Engineer: The target is a DUF5405 domain-containing protein from Erwiniaceae.

Target sequence: MLSINETHDISVAKNGDYVLSRMVWRIAEGKRTRVTEVIAIYKSEVLLTRDLIGDCVGIADYKKEISDLDQLSDIYGRLLIGCQEIFSVLSPLREQRITEYKIRMRQEEKRAKASKGGAI

Starting binder: MLEKKLDAYQRIFRFILDLIDNLLDDDDDISDEDRKLLKEFAKIFKEKGMDEAAEFLESIVNGGSGGSDVSAPFEMVQQFAKELIKLLRQL

Predicted complex (target, then binder):
């Protein structure tokens, strides 16, 4: 799980899909705790990047943190670099999990065929 | 106005990322309407002197010929993002 812009986490699921999460504060028993909520799951780095940047820019715009095109350009550039760095780290893990997932699915199909193949 | 340009930037950026994703999936069946729109954007970028953005958009329209040209999508997206800002400043 890797954080970007202190607002979002990117991780890899067991099947190799990318998971985009948002970090929010919750109040429980008078204490503030930081909780991660899953926003969406992606098979594509590009689609995750699209939605992550849109969400981050929307937050910055709502907070009035974008007052000219230079600030917009800086936000996009920083987020794109951050995404590239995160996916560089996560890519080997994703490849490993995709391989493990395919092996598991192949083995489950063999078991299912063996069971049904004995029933006529 | 800044709000209109911010909205336009975000809409164009999302649209281009969707098309890049279609390219990367080997199932890059881009509609005729999307091809026409991309050609119009590429023409605008070329007329404004933004040759790298125009060439990028043309490669999408032509199906990313060679495949190796899309091996670094984040670098291409970063360059497009910079060029798109330059375009909005002129408008």
């Amino acid at each position: 799980m890797l954080s970007i812009n202190e607002t979002h986490d990117i991780s890899v699921a067991k099947n190799g899909d990318y998971v985009l999460s948002r970090m929010v504060w919750r109040i429980a028993e008078g204490k503030r705790t930081r909780v991660t909520e899953v926003i969406a799951i992606y098979k594509s780095e590009v689609l995750l990047t699209r939605d992550l940047i849109g969400d981050c820019v929307g937050i910055a715009d709502y907070k009035k943190e974008i007052s000219d095109l230079d600030q917009l350009s800086d936000i996009y550039g920083r987020l794109l670099i951050g995404c590239q760095e995160i996916f560089s780290v996560l890519s080997p893990l994703r490849e490993q999990r995709i391989t493990e997932y395919k092996i598991r699915m192949r083995q489950e199909e063999k078991r299912a065929k063996a069971s049904k193949g004995g029933a006529i | 106005m800044l709000e209109k340009k911010l909205d336009a930037y975000q809409r164009i950026f999302r649209f281009i990322l969707d098309l890049i994703d279609n390219l990367l999936d080997d199932d890059d069946d881009i509609s005729d309407e999307d091809r026409k729109l991309l050609k119009e954007f590429a023409k605008i970028f070329k007329e404004k002197g933004m040759d790298e953005a125009a060439e990028f958009l043309e490669s999408i329209v032509n199906g990313g010929s060679g495949g190796s040209d899309v091996s670094a999508p984040f670098e291409m997206v970063q360059q497009f993002a910079k060029e798109l800002i330059k375009l909005l400043r002129q408008l």

Analyst: Every structure and effect here is computed, and none is confirmed by experiment.

Engineer: What does Y9K do in the binder's first helix?

Analyst: Predicted affinity decreases sharply. The tyrosine lies against target L72 and Y76, whereas the lysine variant cannot be placed reliably. A flexible, charged side chain probably suits that hydrophobic patch poorly.

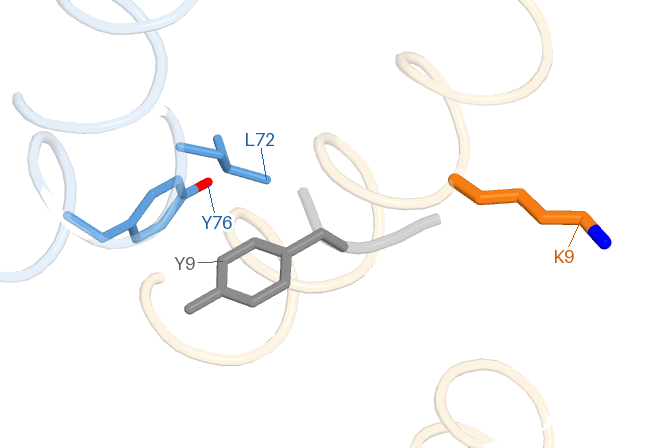
Y9K near target L72 and Y76, overlaid on the earlier pose, with the old side chain gray, the new one orange and target residues blue. Here and below, any dashes link polar atoms that lie close in one sampled model; a bond that most other predictions lack is treated as absent in the text.

Engineer: And L17W/F74Y, in helices 1 and 4?

Analyst: A large predicted loss, with no dependable binding position. Binder L17 normally meets target V46 and R50, while F74 meets target T49, C83, Q84 and F87. Both substitutions add bulk, so either could crowd the interface.

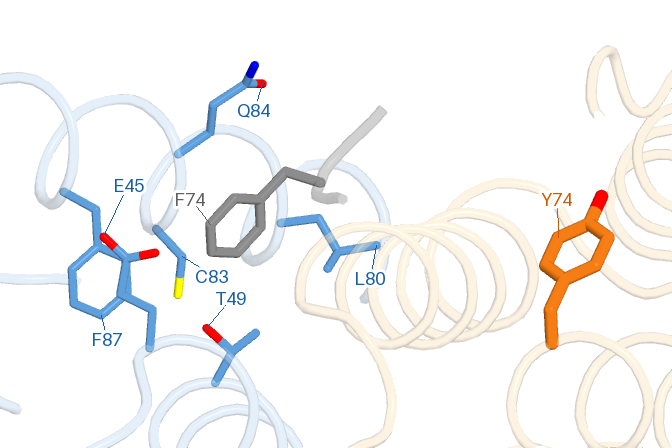
F74Y overlaid on the earlier pose, near target T49, C83, Q84 and F87.

Engineer: How does Q10K/L37Q fare?

Analyst: Predicted affinity increases, and this becomes the running best. Binder position 10 keeps its contact with target V57, gives up Y76 and forms a salt bridge with D61. That charge pairing is a plausible cause, though L37Q, away from the interface in helix 2, is not tested separately.

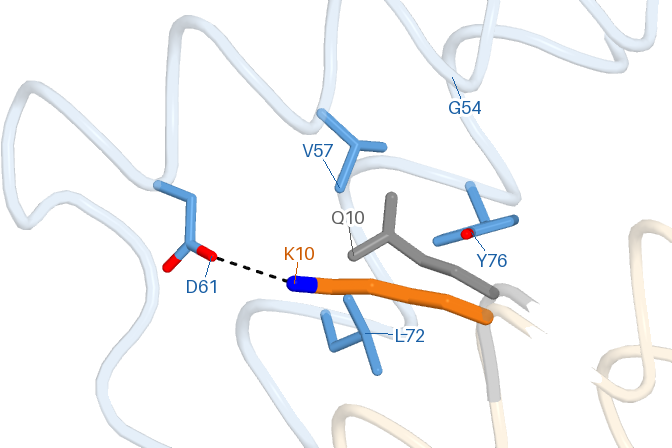
Q10K with target V57, D61 and Y76.

Engineer: What about F74M?

Analyst: Predicted binding is about unchanged, so F74 stays. The ring now touches target E45, T49, Q84 and F87, while methionine reaches only T49. This position apparently does not require an aromatic side chain.

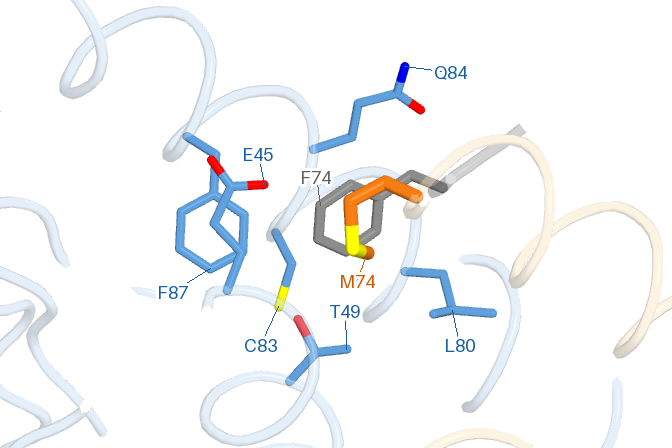
F74M with target E45, T49, Q84 and F87.

Engineer: And Y9L/G66S/Q78R?

Analyst: It scores far below the running best, and its placement is uncertain. The substitutions remove the binder's ring beside target L72 and Y76, alter a loop glycine with no lasting target contact, and replace a glutamine that touches target L80 and hydrogen-bonds to Q84. This trial cannot separate their effects.

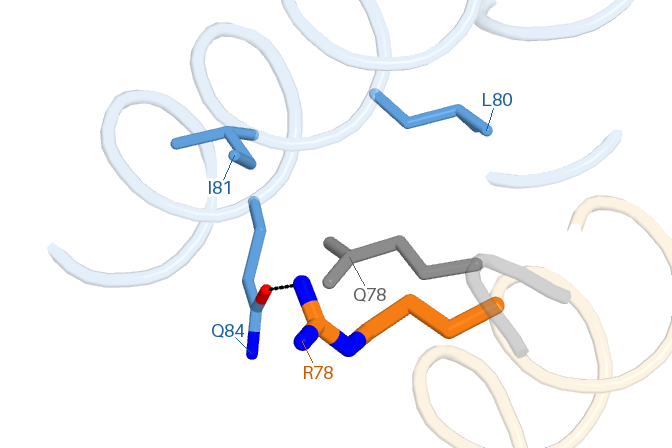
Q78R with target L80, I81 and Q84.

Engineer: What happens with K5L/L6W?

Analyst: It is much less likely to bind, by the model, and has no trustworthy arrangement on the target. Binder K5 rests against target L69, and L6 against I66, L69 and L72. Tryptophan may be too large there, though losing the lysine could also matter.

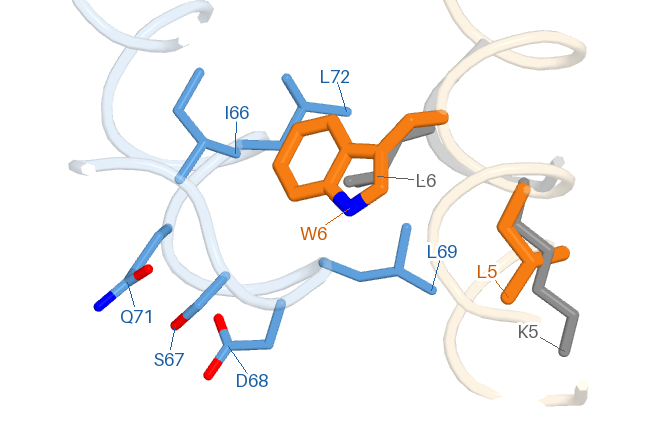
K5L/L6W overlaid on the earlier pose, near target I66, L69 and L72.

Engineer: What about L2F, at the start of helix 1?

Analyst: It is predicted to boost binding and becomes the running best. Leucine touches only target D68, but phenylalanine spans I66, S67, D68, L69 and L72. The broader ring seems to cover this loop and the adjoining leucines better, even as binder L6 loses target I66.

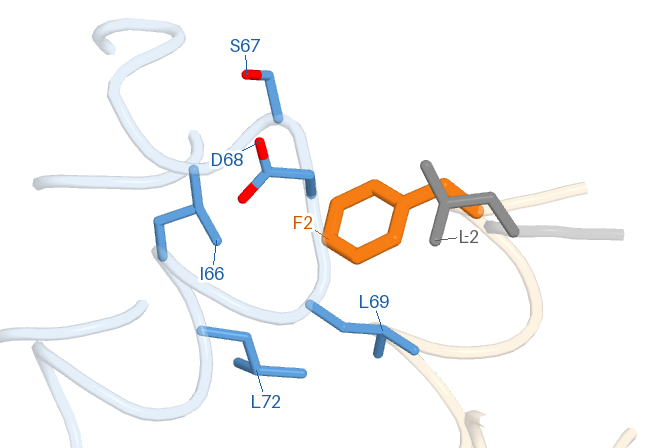
L2F with target I66, S67, D68, L69 and L72.

Engineer: And Y9L by itself?

Analyst: A large predicted loss, without a credible bound structure. This substitution alone could therefore account for the Y9L/G66S/Q78R result. Since both leucine and lysine fare badly, hydrophobicity seems insufficient: target L72 and Y76 probably favor tyrosine's flat ring.

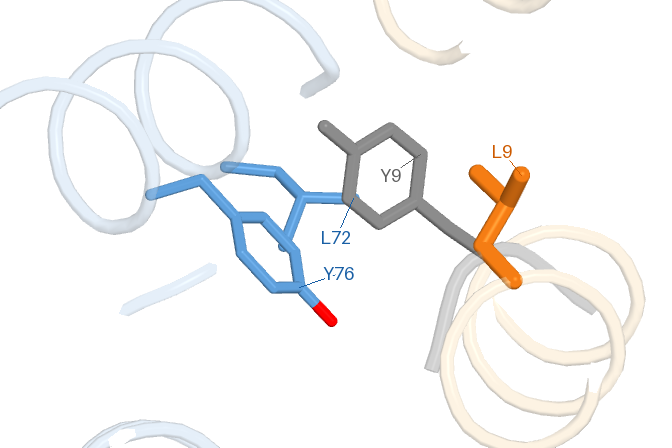
Y9L with target L72 and Y76.

Engineer: How does E3R/R14N/F74L compare?

Analyst: It scores above the running best, and all three substitutions carry forward. Binder E3 has no stable target contact, whereas R3 forms a salt bridge with target D61. N14 still touches target R50, shedding arginine's likely repulsion there but also its salt bridge with D51. L74 keeps target T49, Q84 and F87 and loses C83. Better charge matching may help, but no single substitution can take the credit.

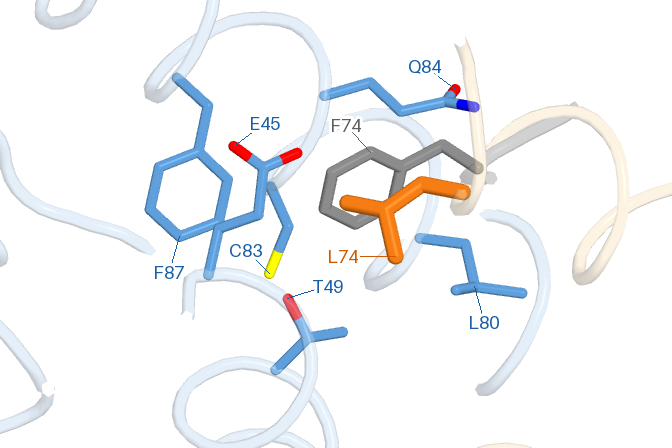
F74L with target T49, C83, Q84 and F87.

Engineer: What does R3F/L6E do?

Analyst: Predicted affinity decreases. Binder position 3 loses its salt bridge with target D61. Where leucine touches target L72, glutamate meets D68, L69 and L72 and hydrogen-bonds to the L69 backbone. An acid among leucines and beside an aspartate may be costly, and binder F2 also slips off target I66, S67 and D68.

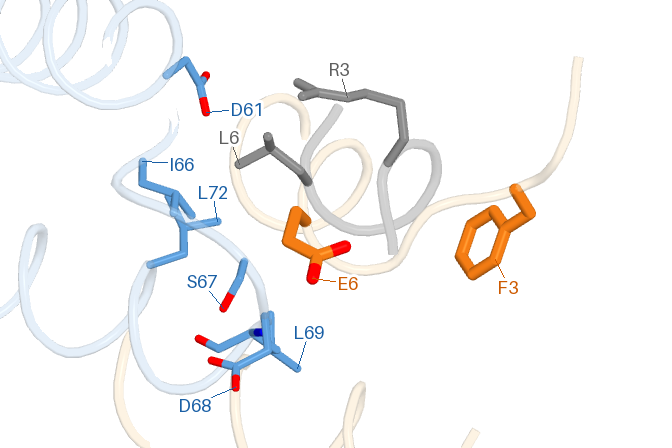
R3F/L6E with target D61, D68, L69 and L72.

Engineer: And L17E/L24I/V77I?

Analyst: It is predicted to diminish binding greatly. Binder position 17 loses target V46, although glutamate still touches R50 and hydrogen-bonds to its backbone. Position 24 only grazes V46 either way, while I77 adds V46 to valine's contact with target L80. Putting a charge at the hydrophobic position 17 is my main suspect, but it is not isolated.

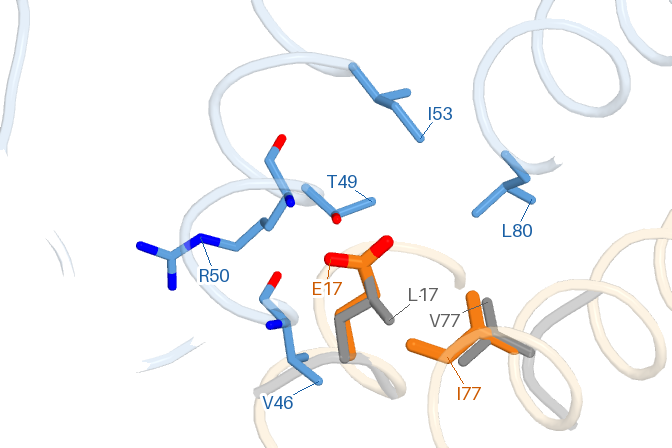
L17E/V77I with target V46, R50 and L80.

Engineer: What about L6M/E75D/A81V?

Analyst: It scores level with the running best and is not kept. Binder M6 adds target D61 and I66 to leucine's contact with L72. D75 hydrogen-bonds to target Q84, which glutamate only brushes, and position 81 stays at the fringe of target L80. Meanwhile binder I85 loses target L72 and L88 loses L69, perhaps offsetting the additions.

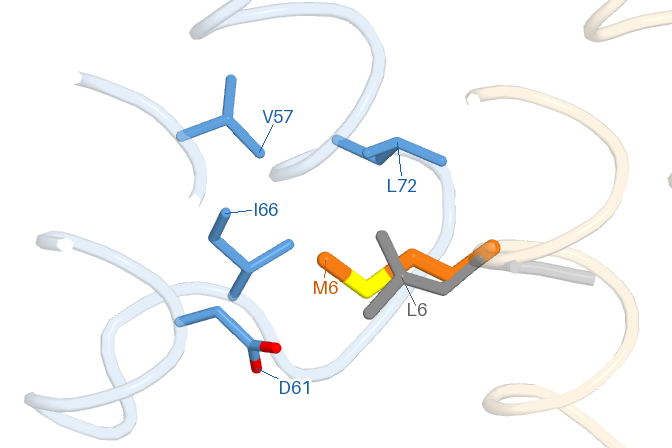
L6M with target D61, I66 and L72.

Engineer: And R89K, in helix 4?

Analyst: Predicted affinity holds about steady, so arginine stays. Both side chains touch target L69 and form a salt bridge with D70, suggesting that either positive residue serves.

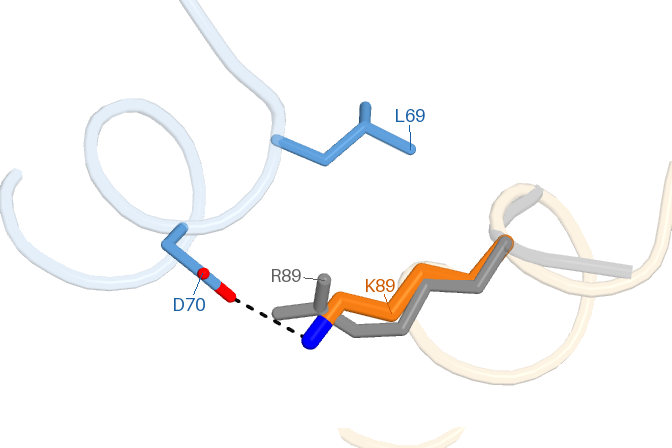
R89K with target L69 and D70.

Engineer: How does S71N/A81V do?

Analyst: There is no clear predicted change, and neither carries forward. Binder position 71 sits in a loop without lasting target contact, and valine at 81 skims target L80 much as alanine does.

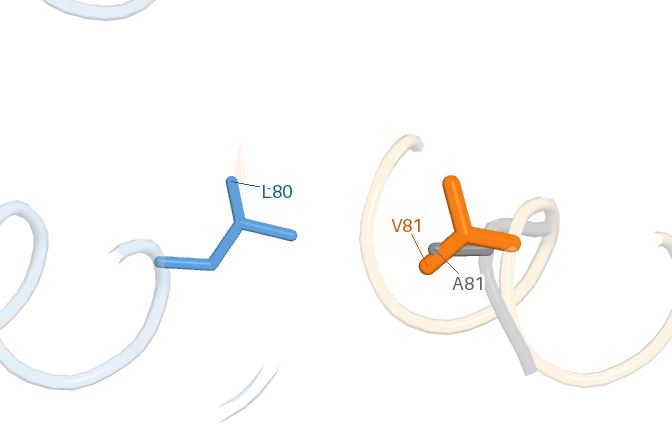
A81V with target L80.

Engineer: What about F2L/L6M/F13V?

Analyst: It is about as likely to bind, by the model, so the running best stands. Binder position 2 retreats to target D68 alone, and position 13 keeps target Y76 but loses I53 and L80. M6 adds target D68 and L69 to L72, and binder Y9 and K10 gain contacts too. These may compensate for the missing rings.

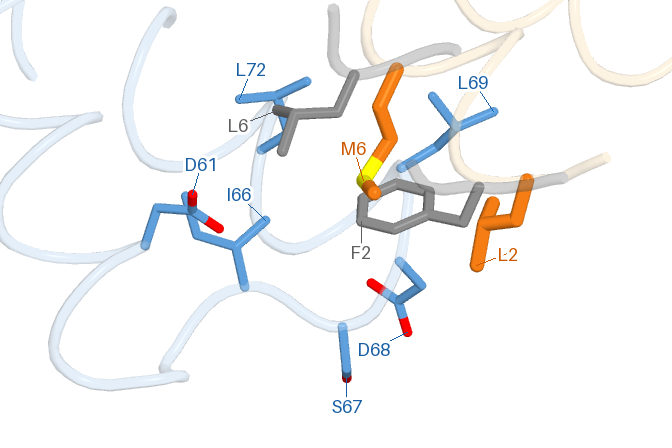
F2L/L6M with target I66, D68, L69 and L72.

Engineer: And S71N alone?

Analyst: It scores about the same and is not adopted. Neither serine nor asparagine in this binder loop engages the target steadily.

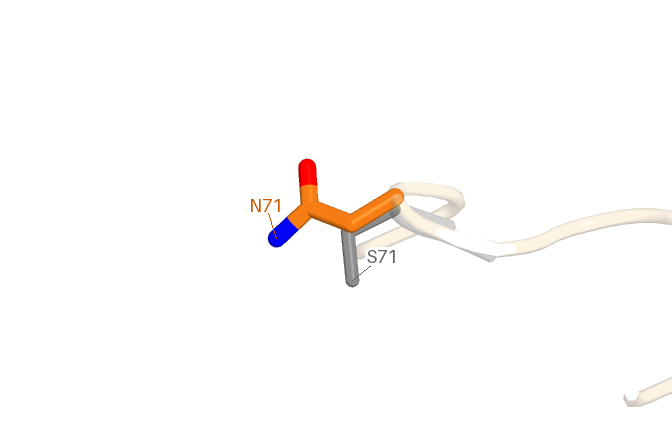
S71N, with no target residue close enough to draw.

Engineer: What does F2L/F13V/N14D do?

Analyst: Predicted binding hardly moves, and the running best stays. Binder L2 again touches only target D68, and V13 only Y76. D14 trades asparagine's contact with target R50 for a hydrogen bond to Y76. Binder L6 picks up target I66 and L69, but R3 loses its salt bridge with D61. The contacts do not readily explain the even result.

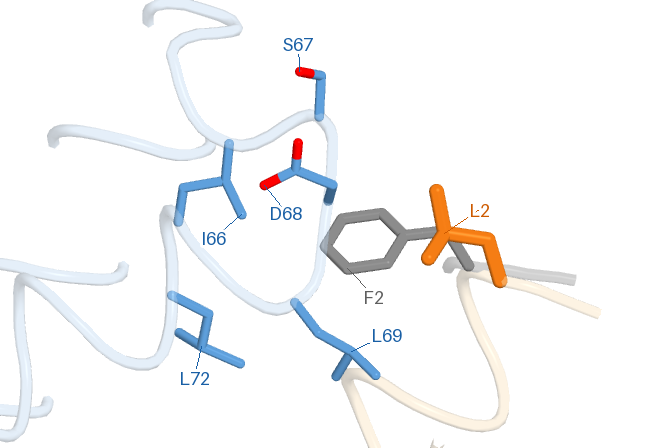
F2L with target I66, S67, D68, L69 and L72.

Engineer: And E75W/L88Q, in helix 4?

Analyst: Predicted affinity decreases steeply, leaving the binder's position unresolved. Binder E75 only brushes target Q84, while L88 lies against target L69. Either the bulky tryptophan or a polar glutamine replacing that hydrophobic contact could be responsible.

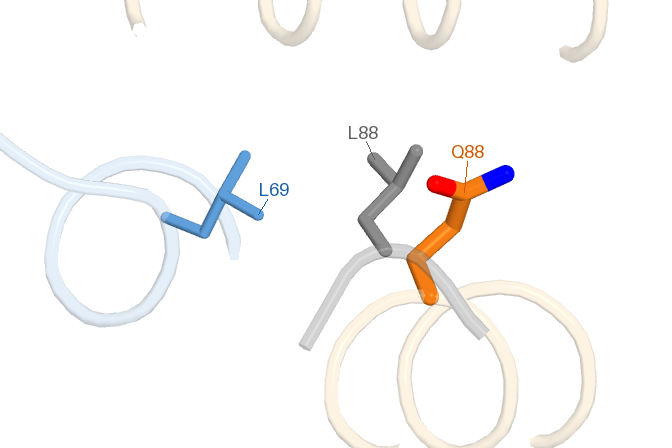
L88Q with target L69.

Engineer: Which design comes out best overall?

Analyst: The one carrying L2F/E3R/Q10K/R14N/L37Q/F74L. It scores far above the start, and its interface is predicted with confidence.

Final binder: MFRKKLDAYKRIFNFILDLIDNLLDDDDDISDEDRKQLKEFAKIFKEKGMDEAAEFLESIVNGGSGGSDVSAPLEMVQQFAKELIKLLRQL

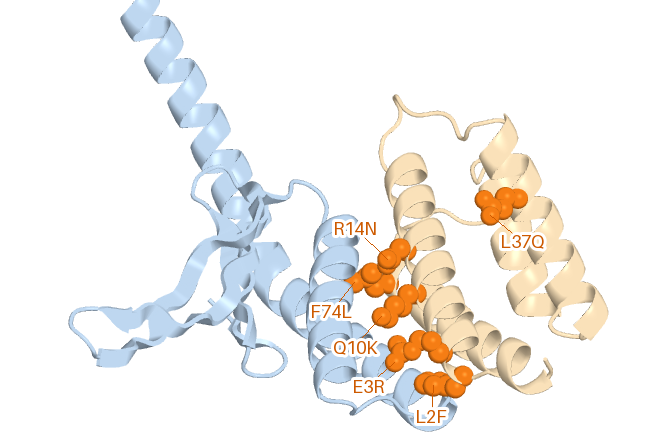
The final complex, with the target pale blue, the binder pale orange and the side chains that differ from the start as orange spheres.

Engineer: What does this target want from a binder?

Analyst: The predictions favor a largely hydrophobic face on helices 1 and 4, edged with complementary charges. The clearest preference is for binder Y9 against target L72 and Y76. Phenylalanine at 2 helps over target I66 to L72, although leucine is tolerated in some combinations. Medium-sized hydrophobic residues appear to suit binder position 6 by target L72, 17 by V46 and 88 by L69. Binder F13 and V77 cover target L80, and position 74 accepts leucine, methionine or phenylalanine by target T49.

Around that core, the favored design has binder R3 and K10 pairing with target D61, R89 with D70 and D18 with R50. Binder N14 sits neutrally beside target R50, and D21 hydrogen-bonds to S44.

The predictions argue most directly against replacing Y9 with lysine or leucine. They also caution against tryptophan or glutamate at 6 and 17, tyrosine at 74, tryptophan at 75 and glutamine at 88, though each of those appears only alongside other substitutions.